# Shaping a nanobody against L-ribulose-5-phosphate 4-epimerase

Target, from a bacterial L-ribulose-5-phosphate 4-epimerase: MAWAQAARPLPLLGTTHADSLHIDVPCTDFMNAAAIEGGYEIETGRQIVKTFARLSPGEVEMVLVAGHGPFTWGATPEKAVQNSVLLEELARMACLTLQINPHASRLPQTLIDKHYQRKHGPGAYYGQSGKV

Starting nanobody: QVQLQESGGGLVQAGGSLRLSCTTSGRTSDIDAISWFRQAPGEEREFVGAILMYDGSTYYADSVKGRFTISRDNAKNTFYLQMNSLKTEDTAVYYCAALVLDMSDGFSPPDYWGQGTQVTVSS

Predicted starting complex, target first:
């Protein structure tokens, strides 16, 4: 995934993104040389843990690992697959948006909140899981 | 499965101190991080701090750095949030959460949260 190779969060540029997440898609830091030499798979997991220790994993179900690629999850295998498809579409749209306008800004916060709250606010079936 | 229970909340005057506990049980060896969050009424849940199991390192939100400290009692599967120099802005329900990273199934989501404990800081 080109965004993980660029080592930057996927910017919140569109309402499709805002429908699912109220933040940029997070991206880990690059591993330092010592970490890479000491065990790449282990250090990948540690970077994800570090990034997500300050997030709510139930609310943010995707991450870009710098220099490695995208990871997605969900409460069910079906949701994890849906999140993988979504992340690919968000990445594609962000690339195209920046090709059309390299100075595109994040959506205004009021618009982000409107779209996110419509899908995840009071009365939405968000954060209520009896399936685990 | 991992279960978490917070305790130690209460009423404290500004400038005072309070220590919260998070007791873990179940498959506690699977825990990769313990995090503290807080939520005031009408506000979004806010990250407070975390401890990572693989090296014991701790991280804090800017709003609490220098005032709050996370520690672990290795003998009891208990984690502490020591809160010093409390301010009225610290009034919230405090939650501990466990991150369990399982990459074998394309990540099972770790949705382990305590019930919360109320901290009220009076002026």
């Amino acid at each position: 995934m080109a965004w993980a190779q660029a080592a930057r969060p996927l910017p919140l540029l569109g309402t499709t993104h805002a429908d699912s997440l109220h933040i940029d898609v997070p991206c880990t830091d690059f591993m330092n040389a010592a970490a890479i030499e000491g065990g790449y798979e282990i250090e990948t997991g540690r970077q994800i843990v570090k990034t997500f220790a300050r997030l709510s994993p139930g609310e943010v179900e995707m991450v870009l690992v710098a220099g490695h690629g995208p990871f997605t999850w969900g409460a069910t295998p079906e949701k994890a697959v849906q999140n993988s498809v979504l992340l690919e579409e968000l990445a594609r749209m962000a690339c195209l948006t920046l090709q059309i306008n390299p100075h595109a800004s994040r959506l205004p916060q009021t618009l982000i909140d409107k779209h996110y709250q419509r899908k995840h606010g009071p009365g939405a079936y968000y954060g209520q899981s009896g399936k685990v | 499965q991992v279960q978490l229970q917070e305790s130690g909340g209460g009423l404290v005057q500004a400038g005072g101190s309070l220590r919260l506990s998070c007791t873990t049980s179940g498959r506690t060896s699977d825990i990769d991080a313990i995090s503290w969050f807080r939520q005031a009424p009408g506000e979004e849940r806010e990250f407070v701090g975390a401890i990572l199991m693989y090296d014991g390192s701790t991280y804090y939100a800017d709003s609490v750095k220098g005032r709050f400290t996370i520690s672990r009692d290795n003998a009891k599967n208990t984690f502490y949030l020591q809160m010093n120099s409390l301010k009225t802005e610290d009034t919230a329900v405090y939650y501990c959460a466990a991150l369990v990273l399982d990459m074998s199934d394309g990540f099972s989501p770790p949705d382990y949260w305590g019930q919360g404990t109320q901290v009220t800081v009076s002026s």

The site comprises a target helix carrying Gly45, Arg46, Ile48, Val49, Lys50, Phe52, Ala53 and Arg54, the following loop through Pro57, and nearby Phe71 and Trp73. Numbering is sequential along each chain and follows no antibody scheme.

All structures and outcomes are computed rather than measured, reflecting how a prediction model judges each interface. Each candidate is compared with the template, the best design so far, which is initially the starting nanobody.

## Candidate 1

What happens with tryptophan in place of Phe107, in the binder's CDR3?

Result: The change is predicted to be harmless, and the template stays. Phenylalanine rests against target Ile48, Phe71 and Trp73, whereas tryptophan only grazes Trp73. The contacts do not explain why this loss costs so little.

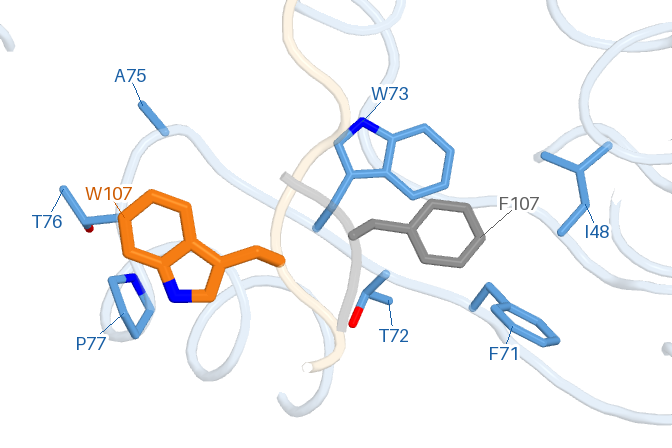
Tryptophan (orange) in place of Phe107 (gray), with target residues in blue, including Ile48, Phe71 and Trp73. These views use one predicted model apiece and draw its polar contacts as dashes; the text follows the consensus of the predictions, so the two can differ.

## Candidate 2

How does aspartate in place of Leu52, in CDR2, fare?

Result: It ranks far lower. Leucine lies against target Lys50, and with aspartate the binder cannot be placed reliably. An acid might seem a natural partner for lysine, but this position probably depends on nonpolar contact with lysine's hydrocarbon stem.

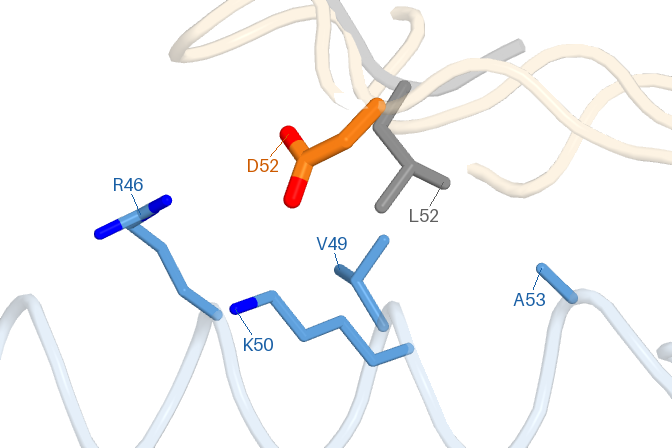
Aspartate in place of Leu52, with target Arg46, Val49, Lys50 and Ala53.

## Candidate 3

What follows from leucine in place of Asp32 in CDR1, plus lysine in place of Tyr59 in CDR2?

Result: The pair is predicted to be very harmful. In the template, Asp32 meets target Val49 and Tyr59 meets target Lys50; the candidate has no dependable pose. Repulsion between the lysines is plausible, but either change could be responsible.

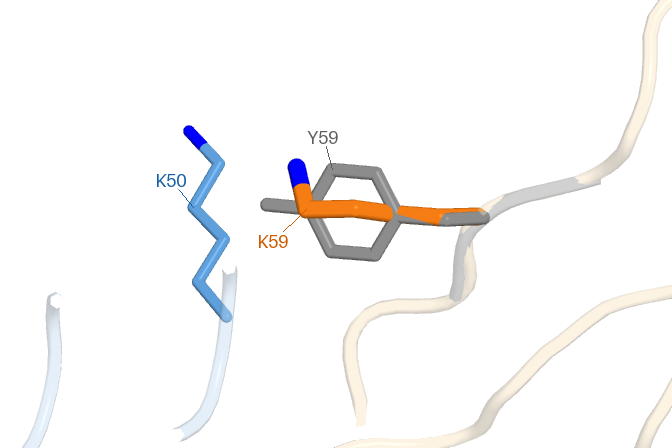
Lysine in place of Tyr59, overlaid on the template's pose beside target Lys50.

## Candidate 4

Where does asparagine in place of Leu101, in CDR3, rank?

Result: Far lower than the template. Leucine covers target Gly45, Ile48 and Val49, and the pose becomes uncertain with asparagine. This nonpolar patch probably offers a polar amide little in return for shedding water.

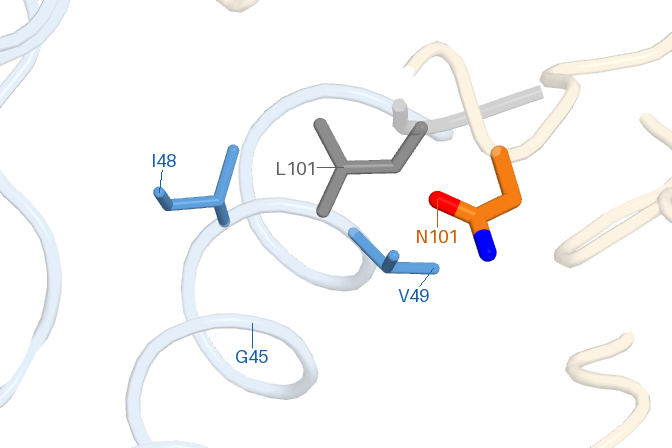
Asparagine in place of Leu101, overlaid on the template's pose with target Gly45, Ile48 and Val49.

## Candidate 5

What is the effect of tryptophan in place of Tyr54, in CDR2?

Result: The candidate ranks about level and is not kept. Tyrosine leans on target Arg46, while tryptophan also reaches Val49 and Lys50. The smaller ring apparently supplies what this position needs.

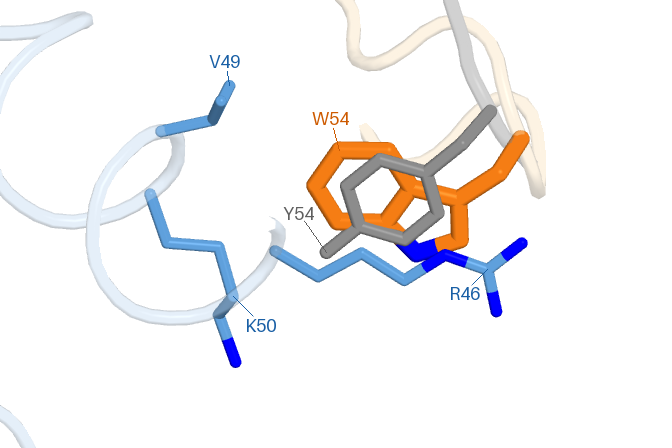
Tryptophan in place of Tyr54, with target Arg46, Val49 and Lys50.

## Candidate 6

How does leucine in place of Asp32 do on its own?

Result: It ranks far lower. Aspartate sits against target Val49, but leucine, seemingly a good match for valine, leaves no trustworthy pose. The position may need a small or polar side chain. This change is enough to account for candidate 3, so the effect of lysine at binder position 59 remains unknown.

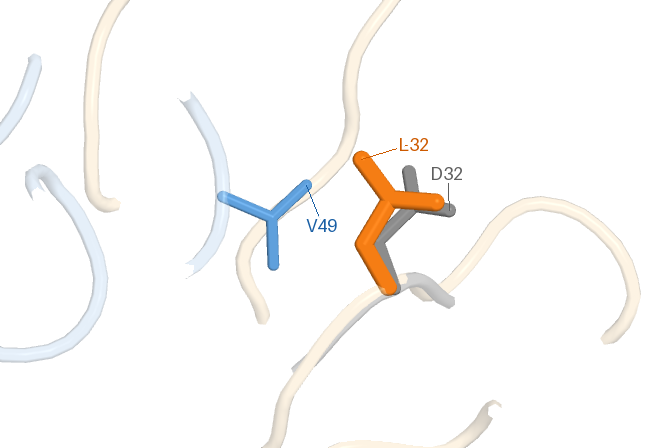
Leucine in place of Asp32, overlaid on the template's pose beside target Val49.

## Candidate 7

What about glutamate in place of Leu52, together with leucine in place of Phe107?

Result: This combination is predicted to be very harmful. The original residues touch target Lys50 and the hydrophobic group of Ile48, Phe71 and Trp73, respectively; the new contacts cannot be assigned. An acid at binder position 52 echoes candidate 2, although losing the aromatic ring may also matter.

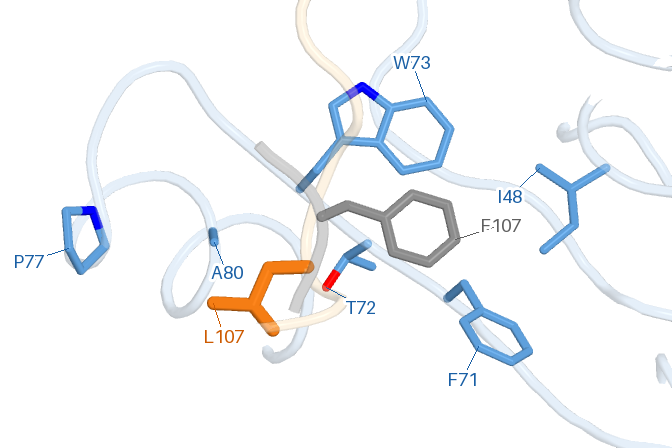
Leucine in place of Phe107, overlaid on the template's pose near target Ile48, Phe71 and Trp73.

## Candidate 8

How does CDR3 respond to tyrosine in place of Leu99 and valine in place of Leu101?

Result: The candidate ranks lower. Leu99 normally contacts target Val49 and Phe52, and Leu101 covers the adjoining helix surface. With both replaced, the binder's placement is uncertain. Tyrosine may crowd the interface or valine may fall short, but their effects cannot be separated.

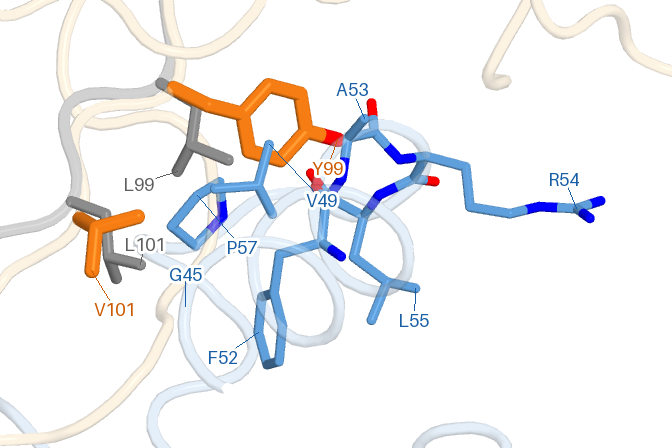
Tyrosine in place of Leu99 and valine in place of Leu101, overlaid on the template's pose near target Gly45, Val49 and Phe52.

## Candidate 9

What does aspartate in place of Tyr54 do?

Result: It is predicted to be harmful. The ring's contact with target Arg46 gives way to an unreliable pose. Since tryptophan is tolerated here, a broad surface against arginine seems more useful than an opposite charge.

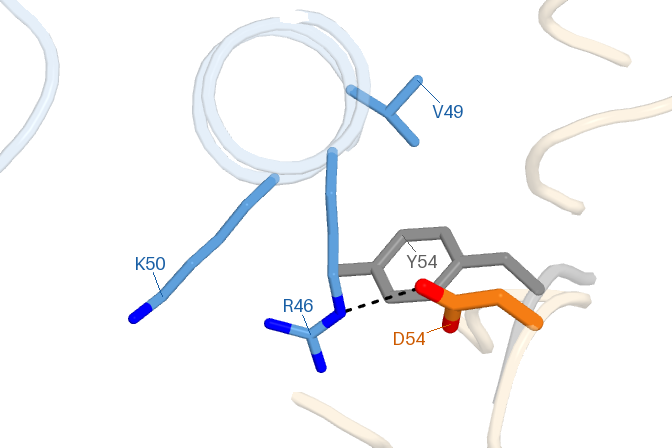
Aspartate in place of Tyr54, with target Arg46, Val49 and Lys50.

## Candidate 10

How does leucine in place of Pro109, in CDR3, compare?

Result: It ranks higher and becomes the template. Proline touches only target Trp73, while leucine spans Phe52, Pro57 and Trp73, probably filling this hydrophobic patch more fully. Elsewhere, binder Asp111 gains contact with target Pro57, and binder Leu101 loses contact with target Ile48.

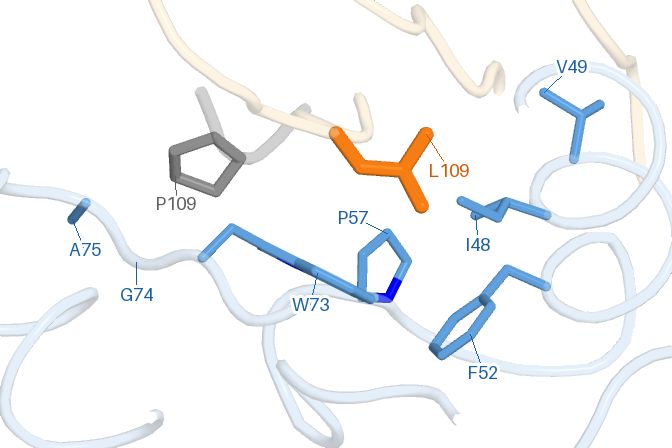
Leucine in place of Pro109, with target residues including Phe52, Pro57 and Trp73.

## Candidate 11

What comes of leucine in place of Met53, in CDR2?

Result: The change is predicted to be harmless and is not carried forward. Neither side chain has a consistent contact with the target. Binder Tyr54 gains a hydrogen bond to the backbone of target Arg46, with no evident benefit.

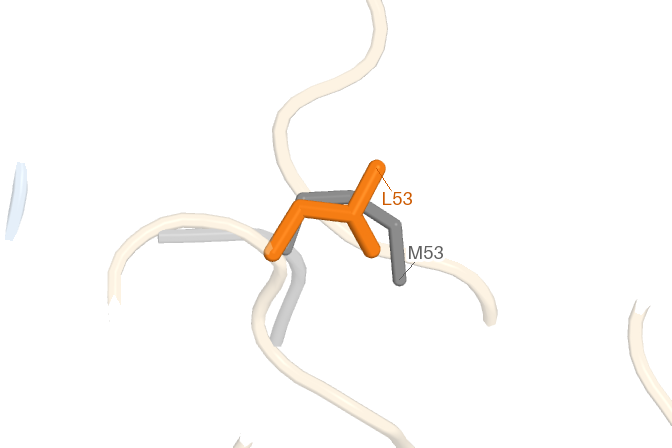
Leucine in place of Met53, with no target residue near enough to draw.

## Candidate 12

What if serine in place of Asp30, in CDR1, accompanies leucine in place of Met53?

Result: The ranking is about the same, so the template stands. Neither position engages the target steadily before or after, which may explain the tolerance. The hydrogen bond from binder Tyr54 to the target's Arg46 backbone appears again.

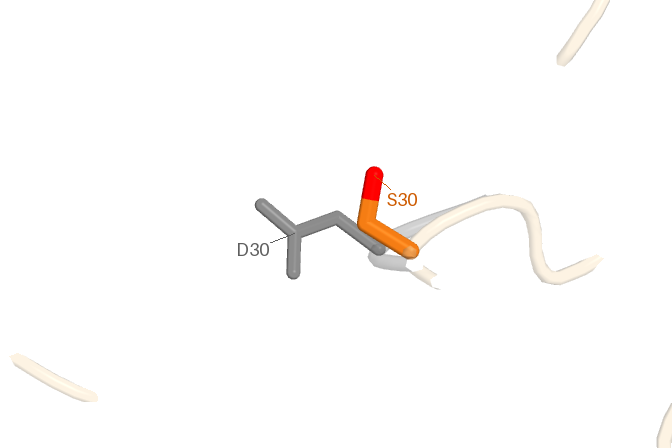
Serine in place of Asp30, with no target residue within drawing range.

## Candidate 13

How does isoleucine in place of Leu101 fare?

Result: It is predicted to be harmless, and the template keeps leucine. Both isomers lie against target Gly45 and Val49. Set beside the asparagine outcome, this suggests that nonpolar bulk matters more here than exact branching.

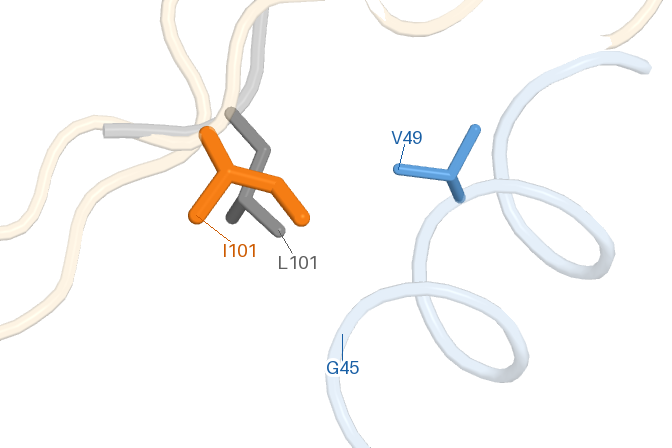
Isoleucine in place of Leu101, with target Gly45 and Val49.

## Candidate 14

What happens with phenylalanine in place of Tyr54 and, in CDR3, serine in place of Asp111?

Result: The pair ranks about level and is set aside. Phenylalanine preserves the contact with target Arg46, and serine the one with target Pro57. Neither tyrosine's hydroxyl nor aspartate's charge appears essential.

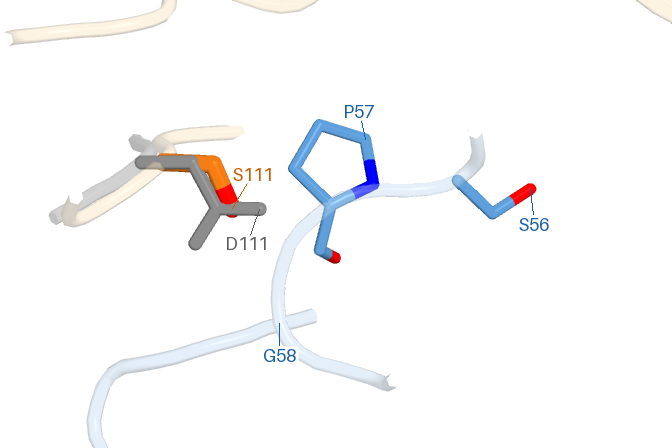
Serine in place of Asp111, with target Ser56, Pro57 and Gly58.

## Candidate 15

Where does asparagine in place of Asp32, combined with phenylalanine in place of Tyr54, rank?

Result: About even with the template, which stays. Asparagine still meets target Val49, and the ring still meets target Arg46. Given the outcome with leucine, binder position 32 seems to need polarity more than charge.

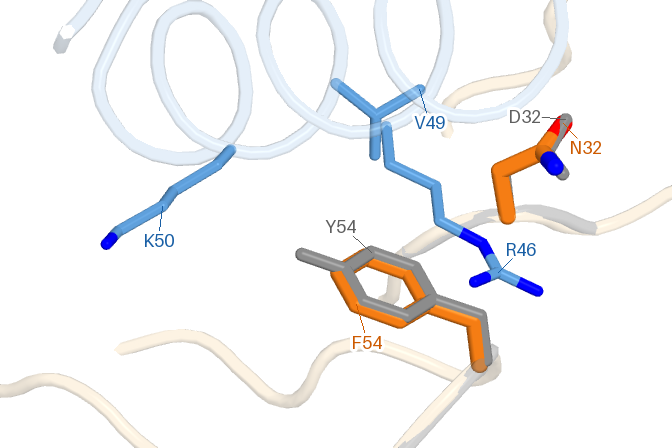
Phenylalanine in place of Tyr54 and asparagine in place of Asp32, with target Arg46, Val49 and Lys50.

## Candidate 16

What follows from serine in place of Asp30, plus arginine in place of Pro110 in CDR3?

Result: The pair is predicted to be helpful, and both changes enter the template. Position 30 still has no stable target contact, while arginine brushes target Pro57 where proline had no steady partner. So faint a contact does not explain the gain. Candidate 12 hints that serine contributes little, but neither change is tested alone.

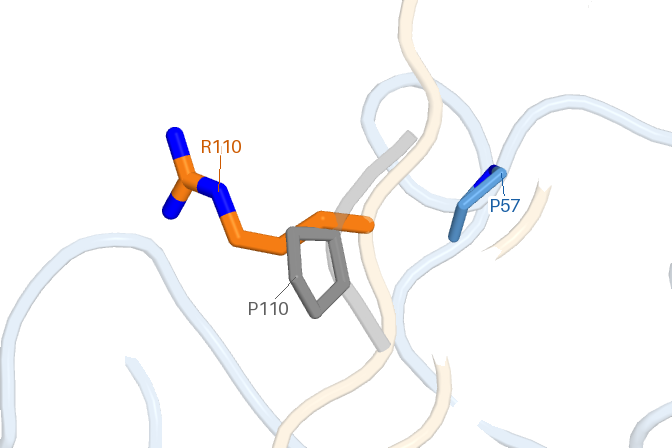
Arginine in place of Pro110, with target Pro57.

## Candidate 17

What does isoleucine in place of Leu109 do?

Result: The change is predicted to be harmless, and leucine stays. Both residues reach target Phe52, Pro57 and Trp73, suggesting that either shape suits the patch. Binder Asp111 adds contact with target Ser56, while binder Glu44 comes near the like-charged target Asp113.

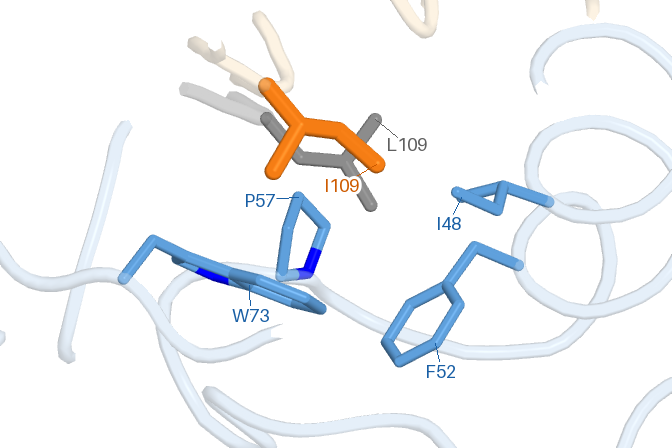
Isoleucine in place of Leu109, with target Ile48, Phe52, Pro57 and Trp73.

## The final design

The best design overall is candidate 16: QVQLQESGGGLVQAGGSLRLSCTTSGRTSSIDAISWFRQAPGEEREFVGAILMYDGSTYYADSVKGRFTISRDNAKNTFYLQMNSLKTEDTAVYYCAALVLDMSDGFSLRDYWGQGTQVTVSS

It carries serine in place of Asp30, leucine in place of Pro109 and arginine in place of Pro110. It ranks far higher than the start, and its interface is predicted with moderate confidence.

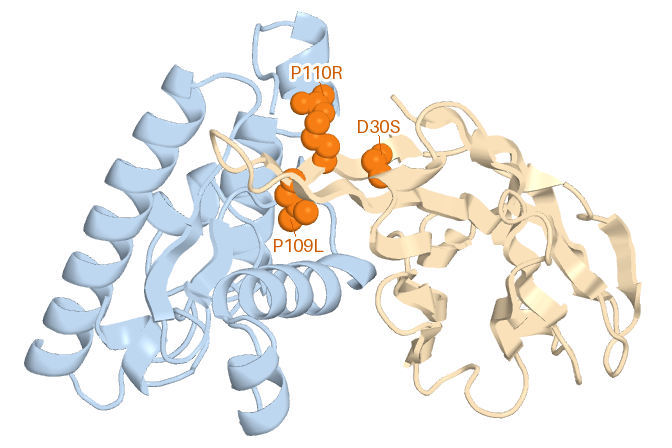
The final complex, with the target pale blue, the binder pale orange and its changed side chains Ser30, Leu109 and Arg110 as orange spheres.

## What this target wants

The predictions favor a hydrophobic CDR3 face. Leucine or isoleucine suits binder position 109, against target Phe52, Pro57 and Trp73, and position 101, against target Gly45 and Val49. Binder Leu99 and Phe107 complete this face, with tryptophan tolerated at 107.

Along the helix, they favor a small polar residue at binder position 32 beside target Val49, an aromatic ring at 54 against target Arg46, and leucine at 52 against target Lys50, which binder Tyr59 also touches. The binder's untested framework residues Ser35, Phe37 and Phe47 meet the helix end at target Ala53 and Arg54, while binder Asp111 hydrogen-bonds to target Ser56.

The predictions argue against acids at binder positions 52 and 54, despite the positive charges opposite, and against asparagine at 101 or leucine at 32. Tyrosine at 99 with valine at 101 is also disfavored as a pair.